# Design review: an antibody Fv against protein adenylyltransferase

Target, protein adenylyltransferase: MEDMNKIIKILEEHMEELKKKYHVKELRLFGSFVRGEQRKKSDVDVLVEFEQPIGFFKFLELEEYLSKLLGIRVDLVSKKALKPRIGKHILKEAVRI

Starting Fv, numbered sequentially along each chain: VH: EVQLQESGAELVRPGTSVKMSCKAAGYTFTKSATGWVKQRPGHGLEWIGDILEPIFSTNYNEKFKGKATLTADTSSSTAYMQLSSLTSEDSALYYCARMEREYKTFRIYWGQGTLVTVSA VL: DIVMTQSPASLSASVGETVTITCRASENIGSYLTWYQQKQGKSPQLLVYNANTLAEGVPSRFSGSGSGTQFSLKINSLQPEDFGSYYCQHYANDPPTFGTGTKLEIK

Predicted complex (target, then binder):
Amino acid sequence: MEDMNKIIKILEEHMEELKKKYHVKELRLFGSFVRGEQRKKSDVDVLVEFEQPIGFFKFLELEEYLSKLLGIRVDLVSKKALKPRIGKHILKEAVRI
Amino acid sequence: EVQLQESGAELVRPGTSVKMSCKAAGYTFTKSATGWVKQRPGHGLEWIGDILEPIFSTNYNEKFKGKATLTADTSSSTAYMQLSSLTSEDSALYYCARMEREYKTFRIYWGQGTLVTVSA
Amino acid sequence: DIVMTQSPASLSASVGETVTITCRASENIGSYLTWYQQKQGKSPQLLVYNANTLAEGVPSRFSGSGSGTQFSLKINSLQPEDFGSYYCQHYANDPPTFGTGTKLEIK
Repeated sequence: MEDMNKIIKILEEHMEELKKKYHVKELRLFGSFVRGEQRKKSDVDVLVEFEQPIGFFKFLELEEYLSKLLGIRVDLVSKKALKPRIGKHILKEAVRI
Repeated sequence: EVQLQESGAELVRPGTSVKMSCKAAGYTFTKSATGWVKQRPGHGLEWIGDILEPIFSTNYNEKFKGKATLTADTSSSTAYMQLSSLTSEDSALYYCARMEREYKTFRIYWGQGTLVTVSA
Repeated sequence: DIVMTQSPASLSASVGETVTITCRASENIGSYLTWYQQKQGKSPQLLVYNANTLAEGVPSRFSGSGSGTQFSLKINSLQPEDFGSYYCQHYANDPPTFGTGTKLEIK
């Protein structure tokens, strides 16, 4: 819980750069950190929605940027990549930034 | 094991179009894209663009906007590139590359290349 | 566009030797650089990404280094299968351009 709050605060503080440079519309946290099941080496699962098309290299750069920003490995998932059934579960637990 | 099969060589006339394909056999990952690369003797390698699957987000090298059009069909695991208004400058070997990012690994699988020859 | 210049353009070496290939970017690209190997008549193959991370399955005799504008690929104890062409590519901005290439030939 406290770790998740630190992550949210850092992401909120950088949201304007994320929107401007990476065309991020919205970020959400999901997975083990949201469920309180994280281990010491767990990745942070981040769900992203973009305002406009983004290429593979920019997506990879964003994932790396978020990892460096948080000091924790980030597993970046595009909202549009979610399969319908699994996506419903992820969206129910996801915490909006 | 992922294998890419590109469509066969093309001998075509100037002013026409060609559409080549890149079919993946094997697994599809959520963080993948198909990129396209042009190779000519004396000009090295040129990145044409990529299509980020499954969201169909495309990103083009500005040099190839209007020349190349990238599409994909996820149901058949096939990516396509169409080259329009062909000239002799478009004669080259064209590679597709499937790029996948998973946890601690970054993998690129390359097709065998599609040779396009534009001849008057 | 960011121009990537490789040096040397060609290099002759014997099996067992250690060689270094360099790549210079026309502007700062951080660590967003890949190295590829392309053998004659074959597709390129990924060797290194993020400047110094070996791709899966690449022998440890390969290593990448550098940041900013200067990068190197080092090959220790050359093996017969290492001869071919080597390319760097940046992915710091669009387009992700390739280097000019280095041909490594057996002496």

All structures and binding outcomes described here were computed, and none was measured.

## Candidate 1

Engineered into the starting design, heavy-chain P54L + I55S was predicted to preserve binding. Both CDR-H2 positions kept their partners, with Leu54 against target Ala81 and Ser55 against target Lys80, while heavy-chain Leu52 picked up target Gly55. Enlarging one side chain and shrinking its neighbour left much the same interface, and the starting design remained the parent.

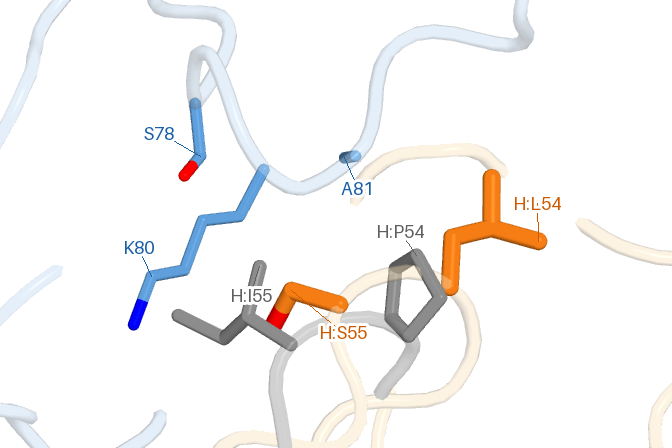
Heavy-chain P54L + I55S, with old side chains in gray, new ones in orange and target Ser78, Lys80 and Ala81 in blue. In every panel, a dashed line is a polar contact in that particular model; the text goes by what most predictions agree on, which may be fewer bonds.

## Candidate 2

Scoring heavy-chain S57Y + Y103H with light-chain Y91R suggested essentially unchanged binding. In CDR-H2, Tyr57 gave up serine's hydrogen bond to the backbone of target Ile54, but kept target Pro53 and reached Lys80. In CDR-H3, His103 still lay against target Arg73, without tyrosine's hydrogen bond to it or contact with target Asp43. Light-chain Arg91 stayed on target Phe57 and traded target Leu60 for a salt bridge to Glu64. Gains and losses may have cancelled, and the parent was kept.

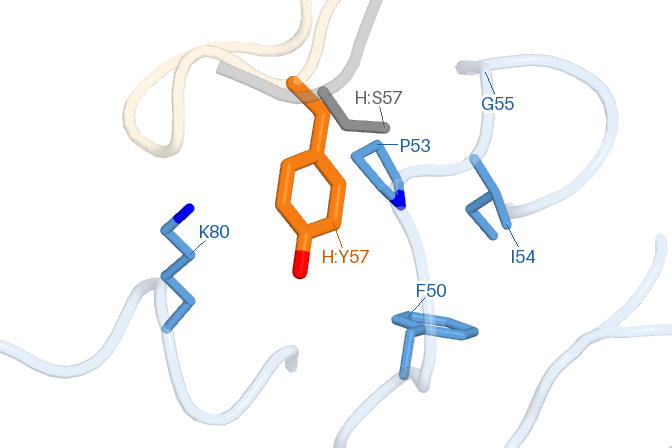
Heavy-chain S57Y with target Phe50, Pro53, Ile54, Gly55 and Lys80.

## Candidate 3

The variant with heavy-chain L52I + P54L and light-chain P96I was modelled to bind better. In CDR-H2, Ile52 held on to target Phe56 and exchanged Phe59 for Gly55, while Leu54 met target Ala81 as proline had. In CDR-L3, Ile96 took over proline's contact with target Phe57. Heavy-chain Phe106 lost touch with target Phe56.

The branched aliphatic side chains may have fitted the target's aromatic rings more closely, though no single replacement could be credited. All three entered the new parent.

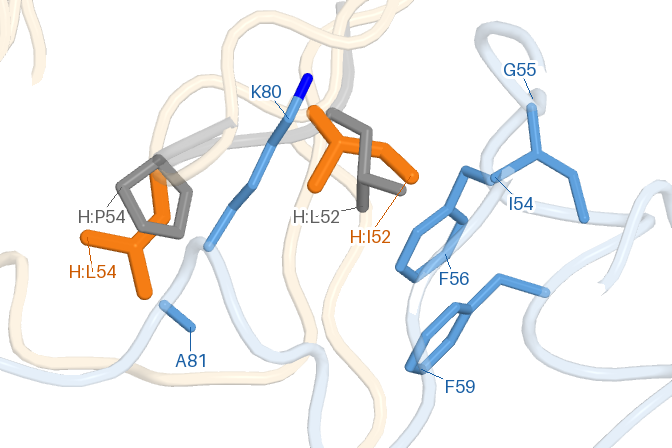
Heavy-chain L52I + P54L among target Gly55, Phe56, Phe59, Lys80 and Ala81.

## Candidate 4

Once heavy-chain L54M + S57E was in the sequence, predicted affinity was far lower. In the parent's CDR-H2, Leu54 rested on target Ala81 and Ser57 hydrogen-bonded to the backbone of target Ile54. The variant could not be placed reliably on the target, so its contacts were unknown. A charged glutamate may have suited that backbone poorly, but methionine could also have been responsible. Neither was kept.

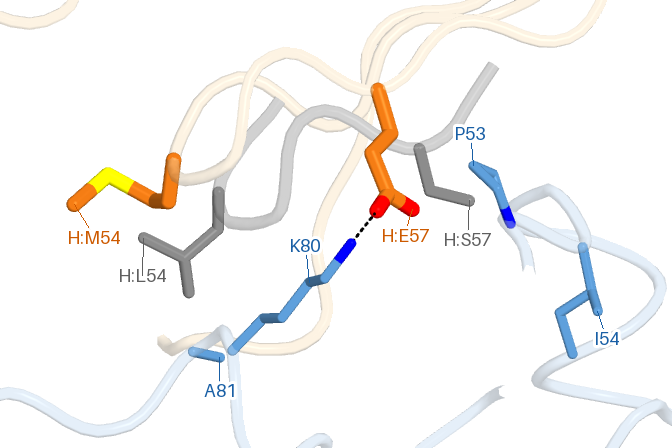
Heavy-chain L54M + S57E with target Pro53, Ile54, Lys80 and Ala81.

## Candidate 5

Built into the parent, heavy-chain I108V with light-chain Y32V tightened predicted binding. Position 108 in CDR-H3 had no lasting target contact with either side chain. In CDR-L1, Tyr32 had only grazed target Glu64, and the smaller valine made no steady contact. The contacts did not explain the gain, but both replacements were carried forward.

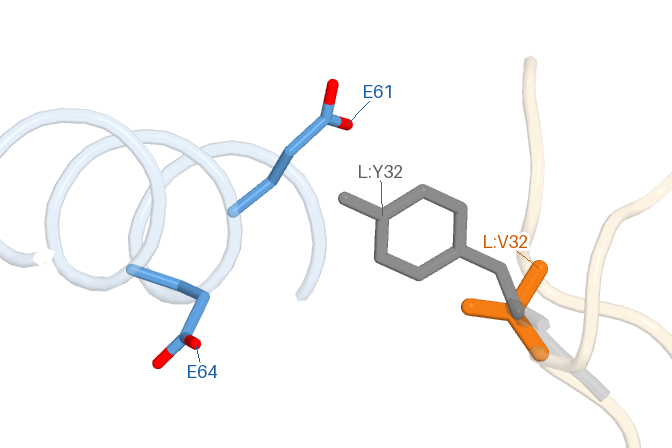
Light-chain Y32V with target Glu61 and Glu64.

## Candidate 6

Scoring heavy-chain S57T + R101M pointed to much poorer binding. Thr57 lay against target Pro53 and Ile54 but lacked serine's backbone hydrogen bond. In CDR-H3, Met101 kept arginine's contact with target Leu60 but, being uncharged, lost the salt bridge to target Glu63. Giving up both polar interactions plausibly caused the drop. Candidate 2 had tolerated losing the hydrogen bond, which cast more suspicion on the salt bridge without settling the matter. The parent stood.

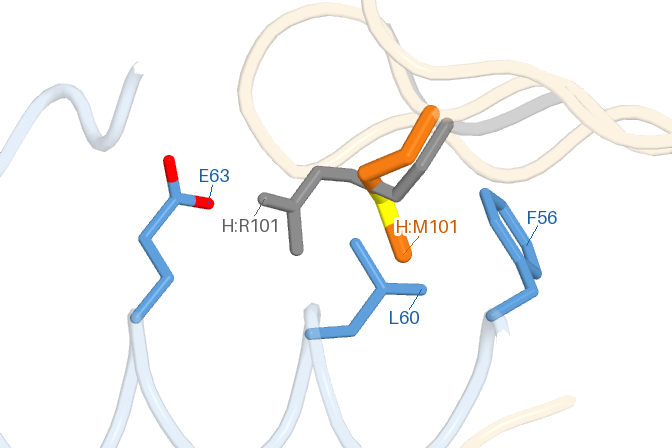
Heavy-chain R101M with target Phe56, Leu60 and Glu63.

## Candidate 7

The heavy-chain I55S variant was predicted to bind worse. Isoleucine had spanned target Ser78, Lys80 and Ala81, whereas the shorter serine reached only the last two. Heavy-chain Arg101 also lost its salt bridge to target Glu63. The same replacement had been tolerated alongside P54L in candidate 1, perhaps because isoleucine then touched only target Lys80 and had less to lose. Ile55 was retained.

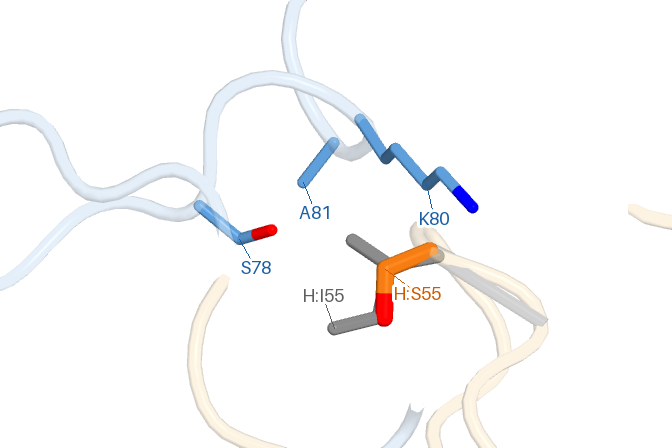
Heavy-chain I55S with target Ser78, Lys80 and Ala81.

## Candidate 8

With heavy-chain F56G in the sequence, computed affinity was about the same. Neither phenylalanine nor glycine at this CDR-H2 position engaged the target steadily, so the ring appeared dispensable even though its neighbours in the loop made contacts. The parent did not change.

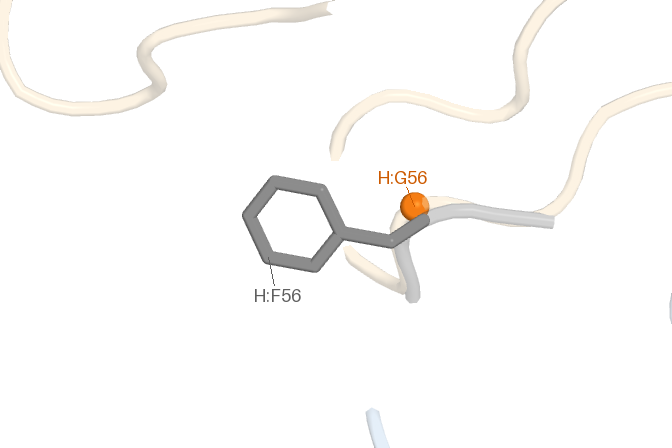
Heavy-chain F56G, with no target residue near enough to be drawn.

## Candidate 9

Introduced into the parent, heavy-chain Y103G was predicted to tighten binding. The CDR-H3 tyrosine had leaned on target Arg73, and glycine kept no steady contact. Elsewhere, heavy-chain framework residue Trp47 regained a contact with target Phe57 seen in the starting design. Removing a bulky side chain may have let the Fv settle better around that ring. This candidate became the parent.

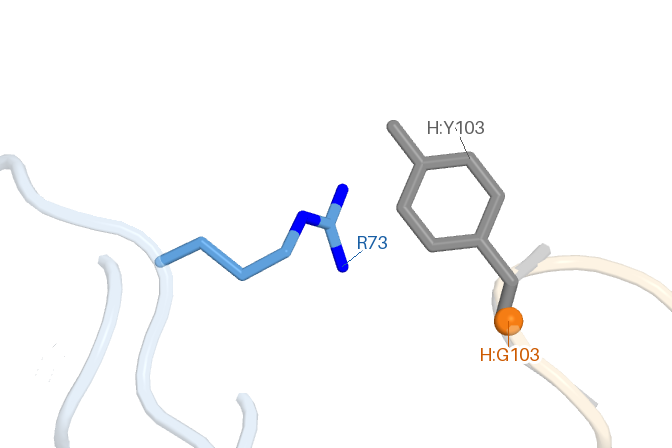
Heavy-chain Y103G with target Arg73.

## Candidate 10

Scoring heavy-chain F106Y with light-chain Y91D + I96N suggested far poorer binding. All three parent residues, from CDR-H3 and CDR-L3, had pressed against target Phe57, and the variant yielded no trustworthy pose. A hydroxyl, a carboxylate and an amide probably made this pocket too polar for a phenyl ring, although their shares could not be separated. The candidate was dropped.

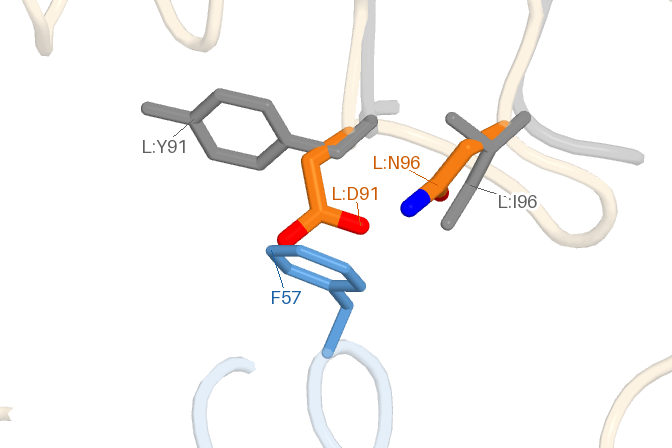
Light-chain Y91D + I96N laid onto the parent's pose, with target Phe57.

## Candidate 11

The heavy-chain L54F variant was modelled to bind far worse. Leucine and phenylalanine alike only brushed target Lys80 and Ala81, so the contacts offered no explanation. The CDR-H2 loop, which had accepted proline and leucine here, may have accommodated a broad aromatic ring less easily. Leu54 stayed.

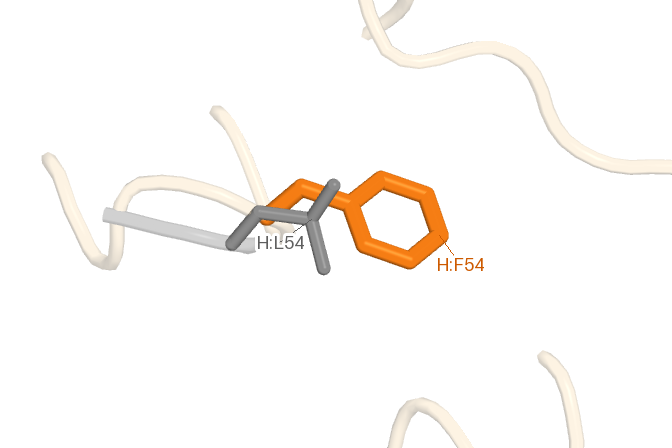
Heavy-chain L54F, with no target residue close enough to appear.

## Candidate 12

Once heavy-chain T30S was in place, expected affinity was essentially unchanged. This CDR-H1 position lost only a methyl group and had no persistent target contact before or after. Heavy-chain Leu54 settled against target Ala81 without evident benefit, and the replacement was not adopted.

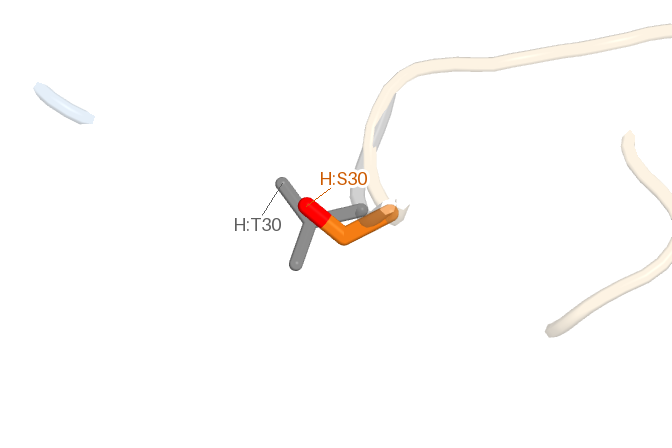
Heavy-chain T30S, with no target residue within drawing range.

## Candidate 13

Engineered into the parent, heavy-chain A33R + S57T greatly loosened predicted binding. Ala33 in CDR-H1 had sat against target Phe56, and Ser57 had bonded to the backbone of target Ile54. No dependable bound arrangement emerged for the variant. A long, charged arginine probably fitted badly where a methyl group had met the ring, but S57T had also been part of candidate 6, so the cause remained uncertain. The parent was kept.

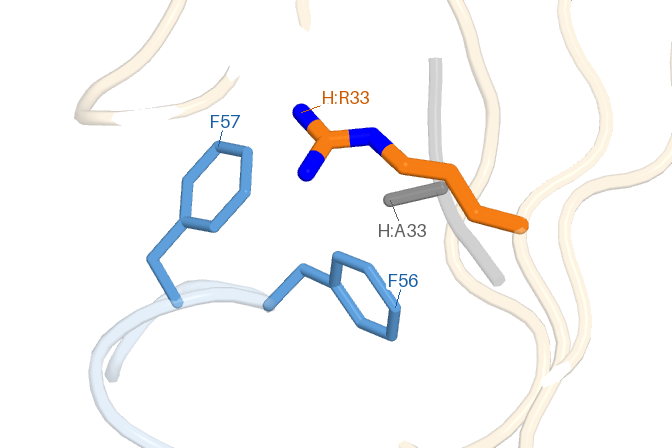
Heavy-chain A33R with target Phe56 and Phe57.

## Candidate 14

Scoring heavy-chain S32D + F106Y with light-chain Y91K indicated much weaker binding. The contacts showed no cause: Asp32 in CDR-H1 skimmed target Phe56 as serine had, and heavy-chain Tyr106 and light-chain Lys91 both still met target Phe57. Stripping water from new polar groups beside these rings may have been costly. Light-chain Arg91 had been tolerated in candidate 2, but it had found a salt bridge, which lysine did not. None of the three was kept.

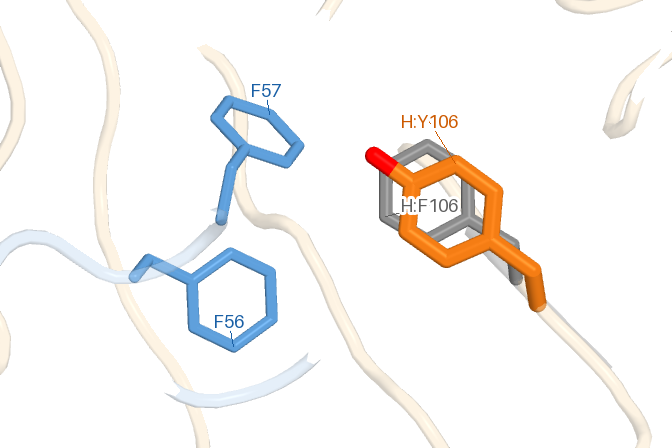
Heavy-chain F106Y with target Phe56 and Phe57.

## Candidate 15

The heavy-chain S32Y + S57G variant was predicted to bind far worse. In the parent, Ser32 lightly touched target Phe56 and Ser57 bonded to the backbone of target Ile54. The variant's position on the target was too uncertain to assign contacts. Tyrosine may have crowded CDR-H1, while glycine removed the bonding hydroxyl and may have slackened CDR-H2. Both serines stayed.

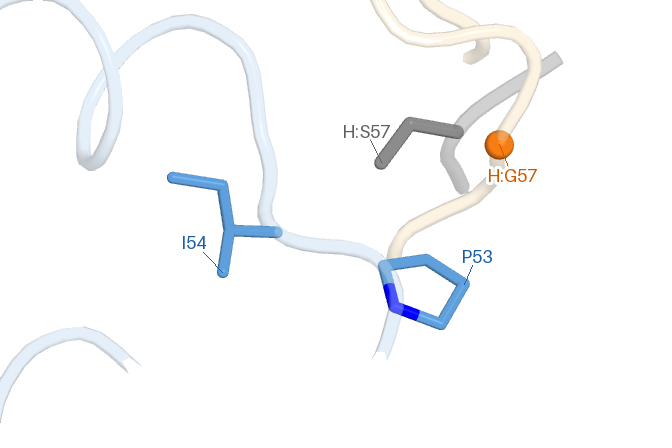
Heavy-chain S57G with target Pro53 and Ile54.

## Candidate 16

With heavy-chain S32H + T58P in the sequence, computed affinity was much lower. His32, like serine, only grazed target Phe56. In CDR-H2, Pro58 kept threonine's faint contact with target Pro53 but not with Ile54. Heavy-chain Ile52 gained target Phe59, heavy-chain Ser57 gained target Pro53, and heavy-chain Ile55 lost target Ala81. These shifts suggested that proline's restricted backbone had reshaped the loop, though the larger histidine may also have mattered. The parent stood.

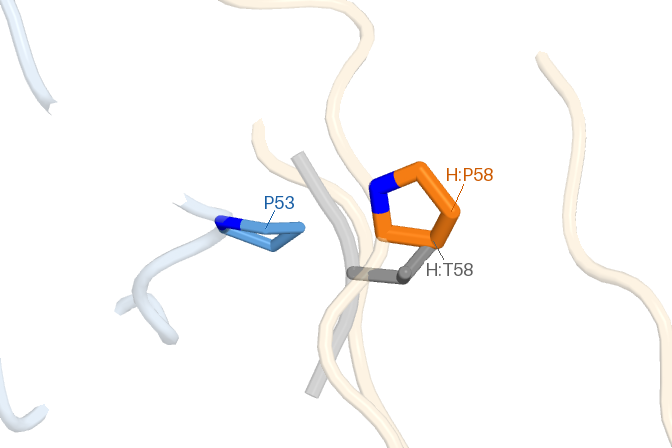
Heavy-chain T58P with target Pro53.

## Candidate 17

Built into the parent, heavy-chain S32Y + I55V sharply weakened predicted binding. Ser32 had brushed target Phe56 and Ile55 had covered target Ser78, Lys80 and Ala81, but the variant gave no reliable complex. Valine may have been too short for that patch. Every candidate that enlarged heavy-chain Ser32 had fared far worse, suggesting limited room there, although each carried other replacements too. This pair was discarded.

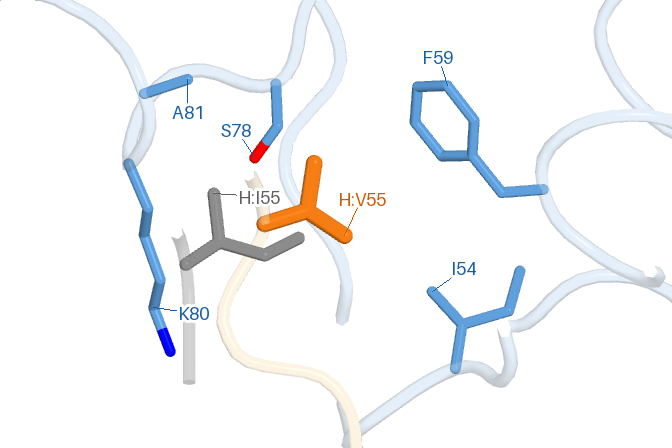
Heavy-chain I55V laid onto the parent's pose, with target Ile54, Phe59, Ser78, Lys80 and Ala81.

## Candidate 18

Scoring heavy-chain F56G with light-chain V32K suggested better binding. In CDR-L1, where valine had made no steady contact, the long, positively charged Lys32 formed a salt bridge with target Glu61. Heavy-chain position 56 stayed clear of the target, and heavy-chain Ile52 added target Phe59. Since F56G alone had been neutral in an earlier parent, the lysine was the likelier source of the gain. Both replacements were kept.

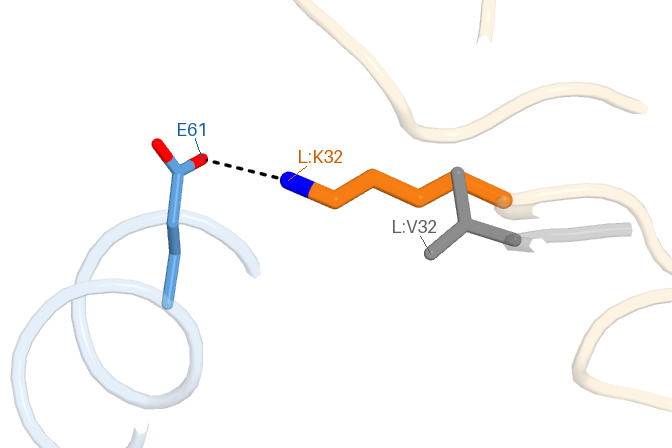
Light-chain V32K with target Glu61.

## The resulting design

Candidate 18 was the best design overall, with a confidently modelled interface and far better predicted binding than the start. It carried heavy-chain L52I + P54L + F56G + Y103G + I108V and light-chain Y32K + P96I.

Final sequence: VH: EVQLQESGAELVRPGTSVKMSCKAAGYTFTKSATGWVKQRPGHGLEWIGDIIELIGSTNYNEKFKGKATLTADTSSSTAYMQLSSLTSEDSALYYCARMEREGKTFRVYWGQGTLVTVSA VL: DIVMTQSPASLSASVGETVTITCRASENIGSKLTWYQQKQGKSPQLLVYNANTLAEGVPSRFSGSGSGTQFSLKINSLQPEDFGSYYCQHYANDPITFGTGTKLEIK

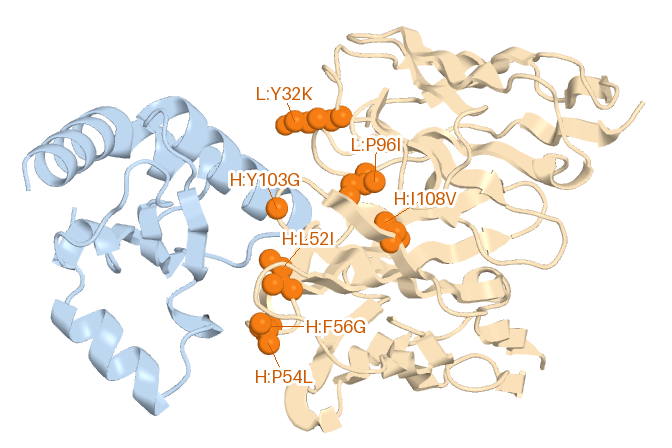
The final complex, with the target in pale blue, the binder in pale orange and side chains that differ from the start as orange spheres.

## What this target wants from a binder

The predictions favored a largely nonpolar enclosure for the target's helical residues Phe56 and Phe57. Heavy-chain Ala33, Ile52 and Met99 covered the first ring, while heavy-chain Trp47, Met99 and Phe106 joined light-chain Tyr91 and Ile96 around the second.

Around this core, they favored long, positive side chains facing the target's acidic residues. Heavy-chain Lys31 paired with target Glu63 and Asp75, heavy-chain Arg101 with target Glu63, and light-chain Lys32 with target Glu61. Heavy-chain Lys31, Asp50 and Ser57 also hydrogen-bonded to the target backbone at Leu76, Phe56 and Ile54, respectively. Heavy-chain Lys31, Trp47, Asp50 and Met99 were never varied, so the case for them rested on contacts alone.

Elsewhere on the heavy chain, the predictions favored isoleucine at 55, reaching across target Ser78, Lys80 and Ala81, and glycine over tyrosine at 103. They disfavored phenylalanine at 54 and, in the later interface, serine at 55.

On the less direct evidence of combined replacements, they also argued against enlarging heavy-chain Ser32 or Ala33, removing the charge of heavy-chain Arg101, placing proline at heavy-chain 58, or adding unpaired polar groups around target Phe57. Serine was the safest choice at heavy-chain 57, where tyrosine was the only alternative to appear in a candidate that held its predicted binding.